# Substitution by substitution: a minibinder for a DUF2314 protein

The target is a DUF2314 domain-containing protein from Agrilactobacillus.

Target sequence: MAYTLLNRTTLEKADHPSELQLATIDDKMTMVKLGFKAADGSLERMWVKVEAINGDQYRGKLINIPDRIEGLSEGDELNFTKDNIIAINNPQITYECKCADA

Starting minibinder, 86 residues: GPRGRIIAEQPDPDYPNDSMLSEFRSDKGRRYFAIIDMNGDGTATVRIYRYEDMFNILEATPLQVFTVTYDLDAPYRIEIEVTGLQ

Predicted complex (target, then binder):
């Protein structure tokens, strides 16, 4: 296999989405950031457009062009869990939440 | 054409191959979306889209694709000027 997905528990804790933030993920406008470890040990962090949600299982398509992961291309479909998600972007939701924190 | 400016943070040194998403406005007020791929070698590949293309990002054609250079030892942010926006 050309890569593995990192578990967010193996990363520094301060930057992980909360359970409330994870609950905002939809299959319409949400992109999520995942950590990829290539076979040579190289690390890349890239974004995935969420296409389907089934419980705590997610399916999405890569929106970045990998630099060091052979066999993985922009638009490729991948499966992941909430434990793999290190950031969330939904432009209709995230901006409003930042304002509410003030 | 209209101009815009993107402020991108340099990647965590532990993850030199990193990607960022940025929303910005041109000097005419139109909204855009950028995908910024940090290539780990002091270059970044930038793709610019109309904001509304986010709904179909994989089917959208970027308005611009270009490469910028940055100093790997510089401060933790990179300013990217975008010109010729529509």
């Amino acid at each position: 296999m050309a890569y593995t997905l990192l578990n967010r528990t193996t990363l520094e804790k301060a930057d992980h989405p909360s359970e409330l933030q994870l609950a905002t993920i939809d299959d319409k406008m949400t992109m999520v950031k995942l950590g990829f470890k290539a076979a040579d040990g190289s690390l890349e962090r890239m974004w995935v457009k969420v296409e389907a949600i089934n419980g705590d299982q997610y399916r999405g398509k890569l929106i970045n062009i990998p630099d060091r992961i052979e066999g993985l291309s922009e638009g490729d479909e991948l499966n992941f869990t909430k434990d793999n998600i290190i950031a969330i972007n939904n432009p209709q939701i995230t901006y409003e939440c930042k304002c509410a924190d003030a | 054409g209209p101009r815009g400016r993107i402020i991108a943070e340099q990647p965590d040194p532990d993850y030199p191959n990193d990607s960022m998403l940025s929303e910005f406005r041109s000097d005419k007020g139109r909204r855009y979306f950028a995908i910024i791929d940090m290539n780990g070698d002091g270059t970044a590949t930038v793709r610019i889209y109309r904001y509304e293309d986010m709904f179909n990002i994989l089917e959208a054609t970027p308005l611009q694709v270009f490469t910028v250079t940055y100093d790997l030892d510089a401060p933790y942010r990179i300013e990217i000027e975008v010109t010729g926006l529509q």

Every structure and binding effect described here is computed rather than measured.

## 1. What do Y15R, E23K and L58Q do together?

In the binder's loops, Y15 rests on target L43 and R45, and L58 on target K61 and I63. Strand residue E23 only grazes target P91.

Predicted binding is sharply reduced, and the model cannot place the mutant reliably. Losing two packing side chains while adding positive charge near R45 may be responsible. The starting design remains the parent sequence.

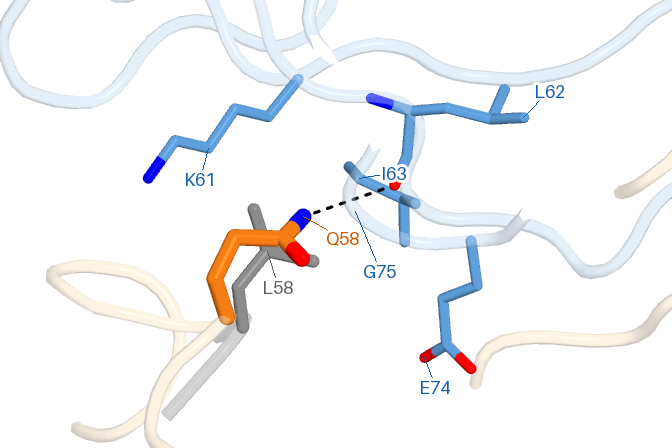
L58Q, with the old side chain in gray, the new one in orange, and target K61, L62, I63, E74 and G75 in blue. These views use one predicted model apiece and draw its polar contacts as dashes; only those that persist from model to model count as bonds in the text.

## 2. How does I57V fare?

Binder I57 sits in a loop, against target M31.

The mutant underperforms in silico and is dropped. V57 still touches M31 and also reaches target I63, so the contacts don't explain the decline.

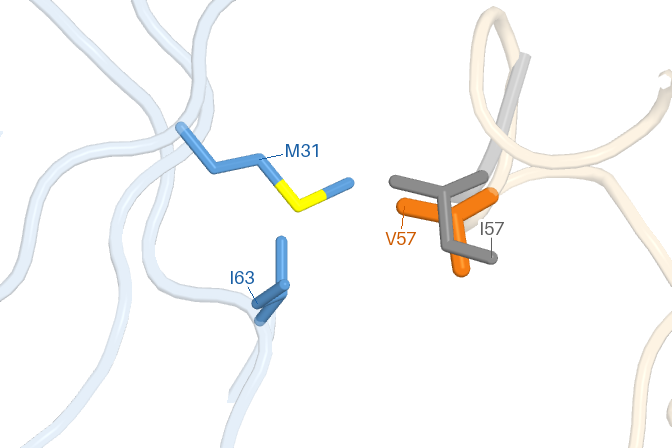
I57V beside target M31 and I63.

## 3. What follows from D14E, D18N and I35Y?

Binder loop residue D18 forms salt bridges with target K33 and R45. Nearby D14 just brushes target L43, while I35, in the third strand, skims target I63 and N64.

This mutant scores far below the parent sequence and has no dependable bound structure. Lost charge pairing or crowding by the tyrosine could contribute, but the substitutions can't be separated here.

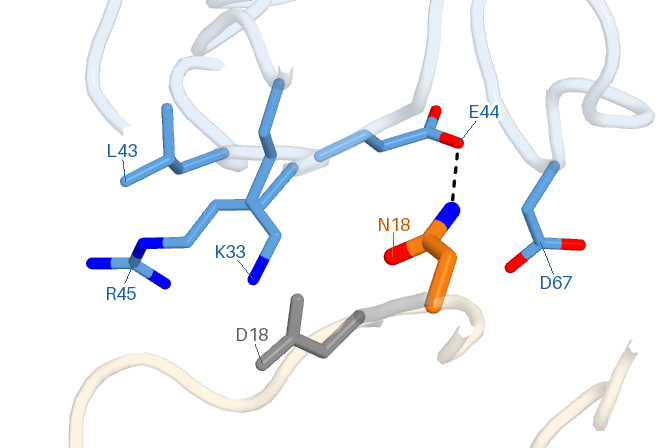
D18N among target K33, L43, E44, R45 and D67.

## 4. What happens with S19L, L21V and R47K?

Binder S19 hydrogen-bonds to target K33, R45, W47 and N64. On the binder's strands, L21 lies against target M31, W47 and N89, while R47 bonds to the backbone of target I63 and pairs with target E74.

The combination is predicted to weaken binding severely, and no convincing complex emerges. Even conservative swaps change a side chain's reach, and disturbing three well-connected sites is probably too much.

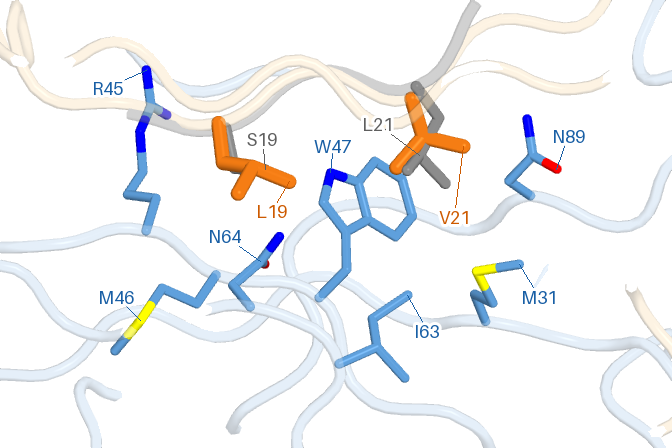
S19L and L21V near target M31, R45, W47, N64 and N89.

## 5. Where do D18Y and S19A lead?

These loop neighbors supply the binder's salt bridges to target K33 and R45 and a hydrogen bond to target N64.

By the model, the mutant is far less likely to bind, and its position on the target is uncertain. Tyrosine may be too bulky here, though the serine hydroxyl disappears at the same time.

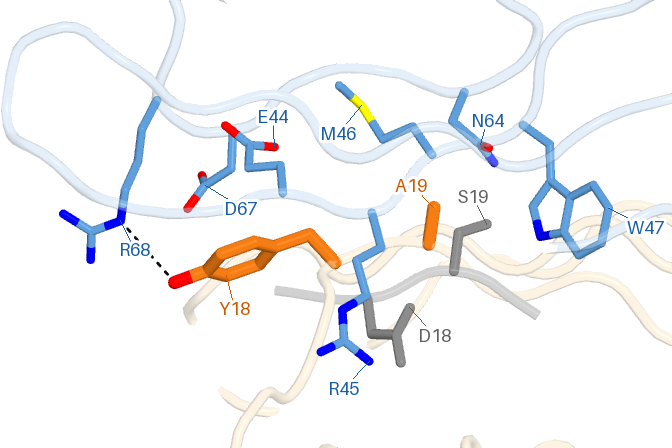
S19A and D18Y with target residues including R45, W47, N64 and D67.

## 6. What does L21F change?

Binder L21, on the second strand, meets target M31, W47 and N89.

Predicted binding is reduced. F21 keeps those partners and adds target I63, and binder M54 gains target M31. The extra contacts don't account for the result, but a rigid ring may fit this patch less comfortably than leucine.

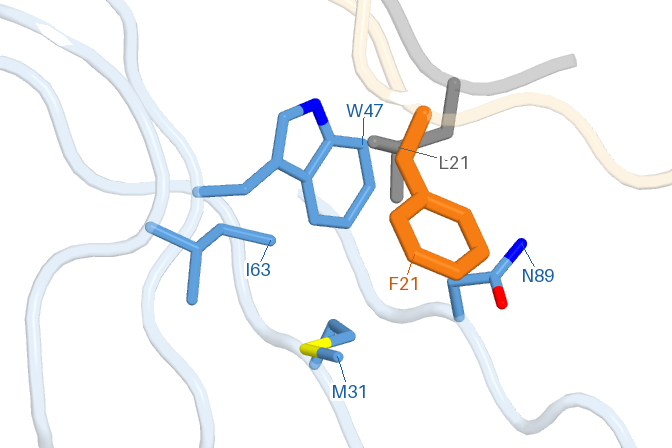
L21F against target M31, W47, I63 and N89.

## 7. How do Y15N and S19L play out?

Binder Y15 covers target L43 and R45, while S19 holds target K33, R45 and W47 through backbone hydrogen bonds and also bonds to N64.

The pair scores below the parent sequence. N15 bonds to the R45 backbone and L19 leans on W47 and N64, but binder residues 17 and 19 lose their backbone pairing with R45, and D18 loses its salt bridge to it. The loop seems to slip along the target's strand.

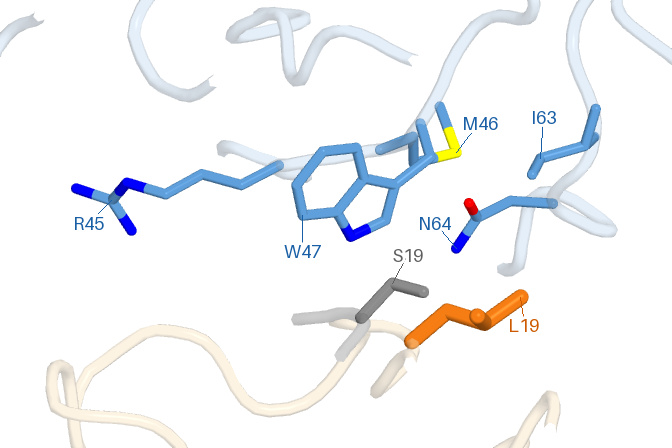
S19L alongside target R45, M46, W47, I63 and N64.

## 8. Does I36F make a difference?

Binder I36, in the third strand, has no consistent contact with the target.

This substitution is predicted to strengthen binding greatly, and the mutant becomes the parent sequence. F36 makes a backbone hydrogen bond to target N64. Binder R31 now bonds to the backbone of target P91, binder D37 meets target I65, and binder M54 trades target P91 for M31. Since the ring itself touches no target residue, it probably acts by adjusting the binder's own packing.

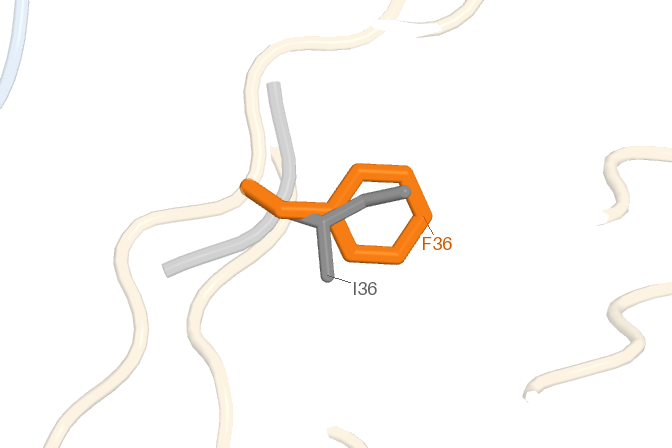
I36F, with no target residue close enough to draw.

## 9. What is the effect of S19G?

In the new parent sequence, S19 nestles against target M46 and N64 and makes backbone hydrogen bonds with target K33, R45 and W47.

The mutant underperforms badly in silico. G19 retains the hydrogen bonds but loses the packing. Glycine likely leaves a gap and makes the loop more flexible, raising the cost of holding it in place.

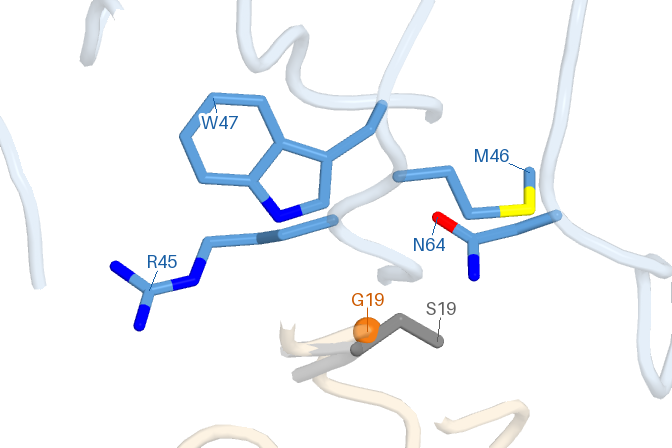
S19G next to target R45, M46, W47 and N64.

## 10. What about S19A with N39K?

Binder S19 again starts against target M46 and N64, while N39, in the third strand, lightly touches target D67.

Predicted binding is improved, and both substitutions are carried forward. A19 preserves the backbone bonds and the M46 contact, and K39 still only grazes D67. A methyl group may be enough to fill the space, and lysine may add attraction to the acidic D67, but neither is tested alone. In hindsight, D18Y looks the likelier problem in mutant 5.

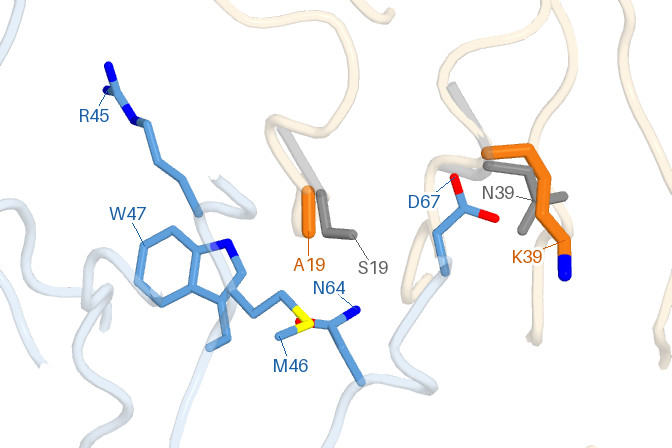
S19A and N39K with target R45, M46, W47, N64 and D67.

## 11. How do D12Q, N17P and F36Y compare?

Binder D12 forms a salt bridge with target K13, and F36 has its backbone bond to target N64. Binder N17 touches target E44, pairs with the R45 backbone and hydrogen-bonds to D67.

The mutant scores below the parent sequence. Y36 keeps its bond, but Q12 and P17 make no lasting contacts, and binder Y15 leaves target L43 and R45. Proline lacks a backbone NH and restricts loop shape, which may outweigh a new salt bridge from binder D14 to R45.

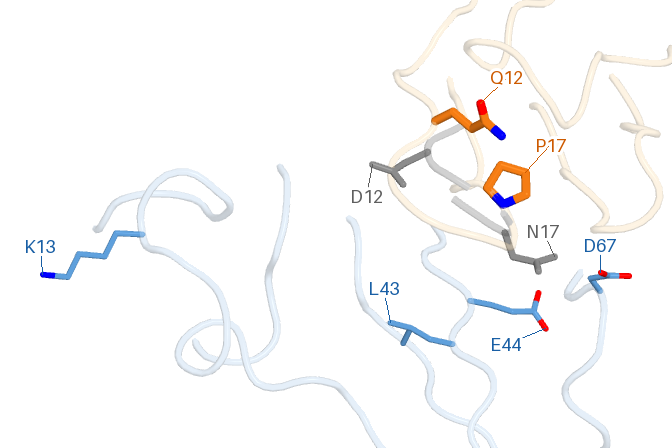
N17P and D12Q near target K13, L43, E44 and D67.

## 12. What comes of Y15R, Y51E and I57V?

Binder Y15 lies on target K13, L43 and R45, helix residue Y51 on target M29 and P91, and I57 on target M31.

The model makes this mutant less likely to bind. R15 puts its positive charge beside R45, E51 and V57 hardly reach the target, and binder N17 loses its contacts. Repulsion and thinner hydrophobic packing are both plausible causes, and I57V was already unfavorable alone.

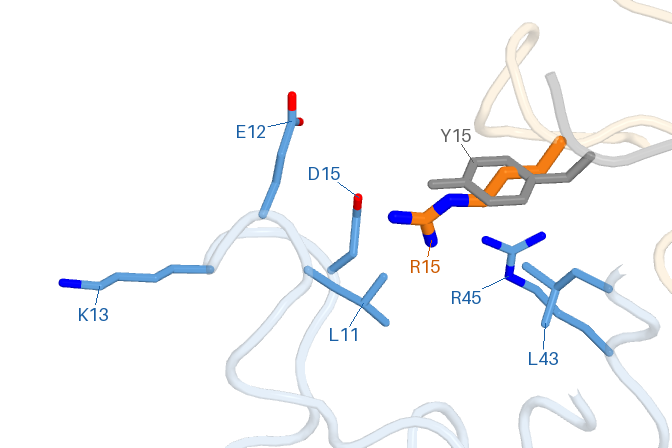
Y15R with target residues including K13, L43 and R45.

## 13. What do A19G, E23A and R31G bring?

Binder A19 sits against target M46, E23 skims target P91 and A100, and strand residue R31 bonds to the P91 backbone.

Predicted binding falls steeply. G19 keeps its backbone bonds but loses M46, A23 makes only glancing contacts, and G31 bonds to target Y95 instead. Given mutant 9, glycine at 19 may explain much of the loss.

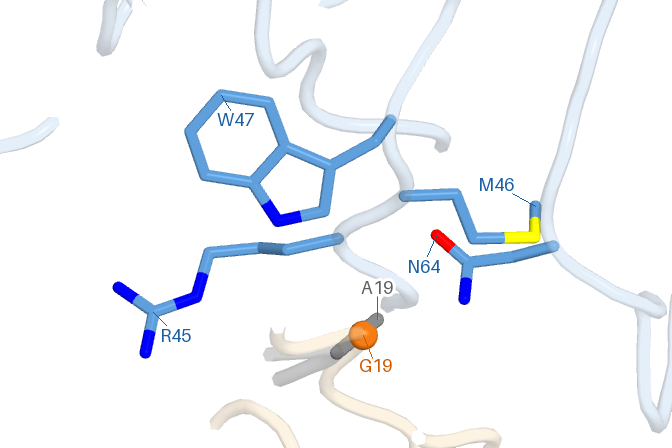
A19G beside target R45, M46, W47 and N64.

## 14. How does the binder respond to Y15E, A19W and F36S?

Binder Y15 contacts target K13, L43 and R45, A19 fits against the target strand around M46, and F36 bonds to target N64.

The mutant scores far below the parent sequence. E15 retains only R45, W19 has no stable contact, and binder N17 and D18 lose their bonds to R45. Tryptophan probably pushes the loop away. S36 keeps the N64 bond, though any internal support from the ring would be gone.

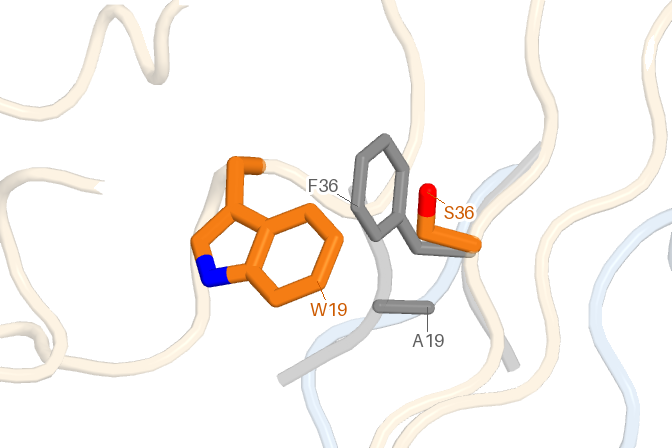
A19W and F36S, with the old binder laid onto the new pose and no target residue near enough to draw.

## 15. Do G40S and F55P shift the prediction?

Binder G40, in a loop, brushes target D67, and helix residue F55 rests on target M29.

Predicted binding is essentially unchanged, so the parent sequence stays. S40 gains backbone and side-chain hydrogen bonds to D67, while P55 still meets M29. Both could be neutral, or the new bonds could offset the cost of proline in a helix.

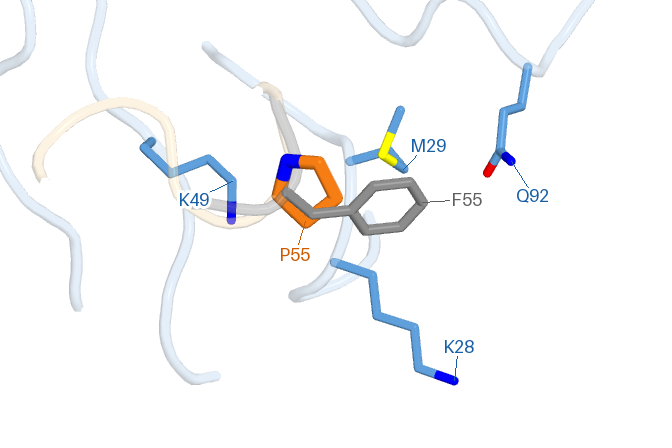
F55P near target K28, M29, K49 and Q92.

## 16. What results from E23N, F33L and G40S?

Binder E23 is at the fringe of target P91 and A100, and G40 at the fringe of target D67. On the third strand, F33 contacts target M31.

The mutant outperforms the parent sequence in silico and replaces it. N23 hydrogen-bonds to target N89 and rests on P91, L33 keeps M31, and S40 bonds to D67. Binder Y51 also gains a hydrogen bond to target Q92. The added polar contacts probably help, although no single substitution can take the credit.

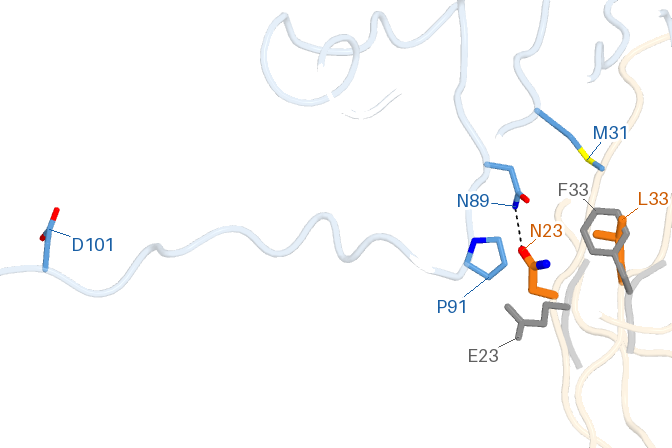
E23N and F33L with target M31, N89, P91 and D101.

## 17. Does D14G matter?

Binder loop residue D14 has no regular partner on the target.

The mutant scores about level with the parent sequence and is not kept. G14 is equally uninvolved, though binder Y15 picks up target E44. This side chain seems to contribute little to the interface.

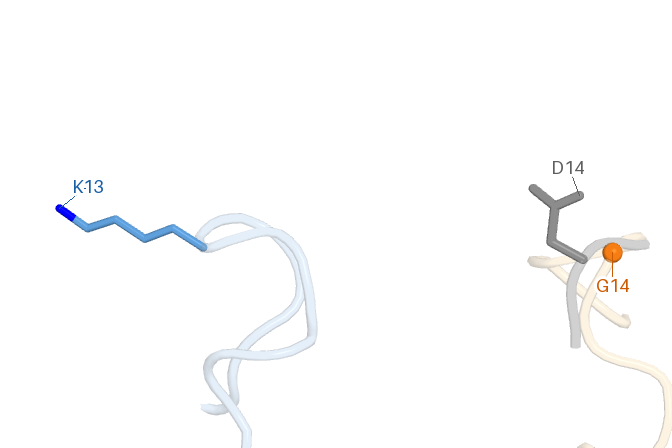
D14G near target K13.

## 18. How do Y15R and A19V fare as a pair?

Binder Y15 lies over target L43 and R45. A19 touches target M46 and makes backbone bonds with target K33, R45 and W47.

The pair is predicted to weaken binding greatly. R15 again brings like charges together, and V19 touches more residues but loses the K33 bond. Hydrogen bonds from binder N17 to target D67 and from binder F36 to target N64 also vanish. Branched valine may wedge the surfaces apart, compounding the repulsion.

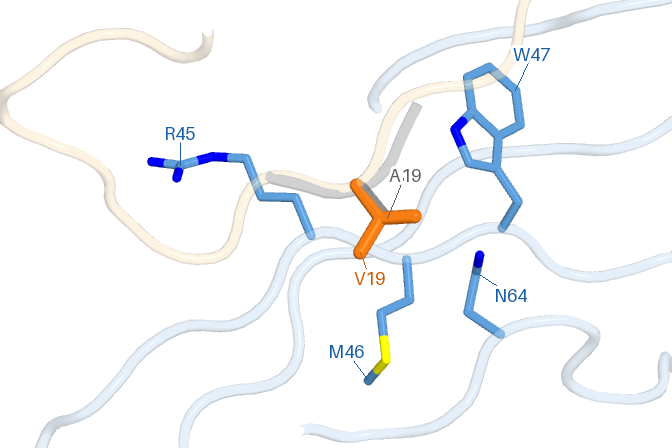
A19V against target R45, M46, W47 and N64.

## 19. What does D18N do alone?

Binder D18 forms salt bridges with target K33 and R45 and also lies against R45.

Predicted binding is about the same, and the parent sequence is retained. N18 hydrogen-bonds to K33 and stays against R45, while binder Y15 gains a backbone bond to R45. A similarly shaped polar group can apparently stand in for the charge. That points toward I35Y or D14E in mutant 3, although the background there was different.

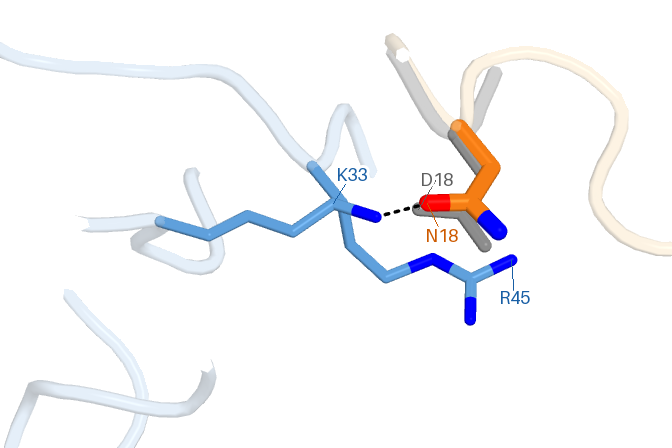
D18N with target K33 and R45.

## What does this target want from a binder?

The best design is mutant 16, which carries S19A, E23N, F33L, I36F, N39K and G40S and scores far above the starting design in silico.

Final sequence: GPRGRIIAEQPDPDYPNDAMLSNFRSDKGRRYLAIFDMKSDGTATVRIYRYEDMFNILEATPLQVFTVTYDLDAPYRIEIEVTGLQ

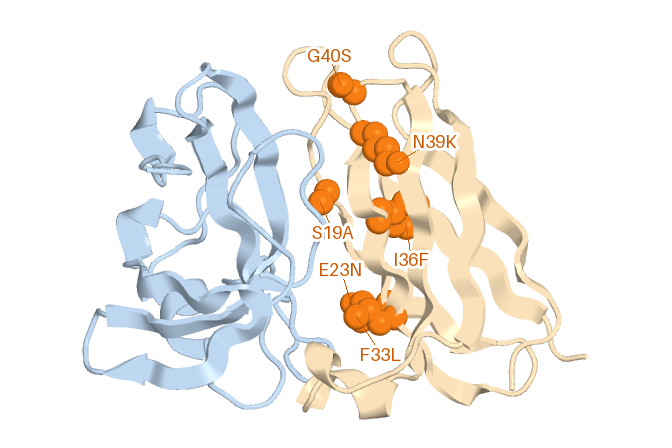
The final complex, with the target in pale blue, the binder in pale orange and the side chains that differ from the start as orange spheres.

The predictions favor a binder loop that pairs backbone to backbone with target R45, through binder N17 and A19. Position 19 needs a small side chain, alanine or serine. Position 18 accepts aspartate or asparagine beside target K33 and R45, and tyrosine at 15 covers target L43 and R45.

They also favor hydrophobic cover for target M29, M31, W47, I63 and P91, supplied by binder L21, L33, Y51, M54, F55, I57 and L58. Fit appears to matter more than bulk, since leucine is preferred to phenylalanine at 21, and isoleucine to valine at 57.

Around that patch, the modelled polar links run from binder N23 to target N89, D37 to target N64, S40 to target D67 and R47 to target E74. Phenylalanine at 36 gives the clearest predicted gain from one substitution, probably by shaping the binder itself.

The predictions argue against glycine at 19. They also disfavor every combination containing valine, leucine or tryptophan at 19, proline at 17, tyrosine at 18, or arginine at 15 next to the target's own R45.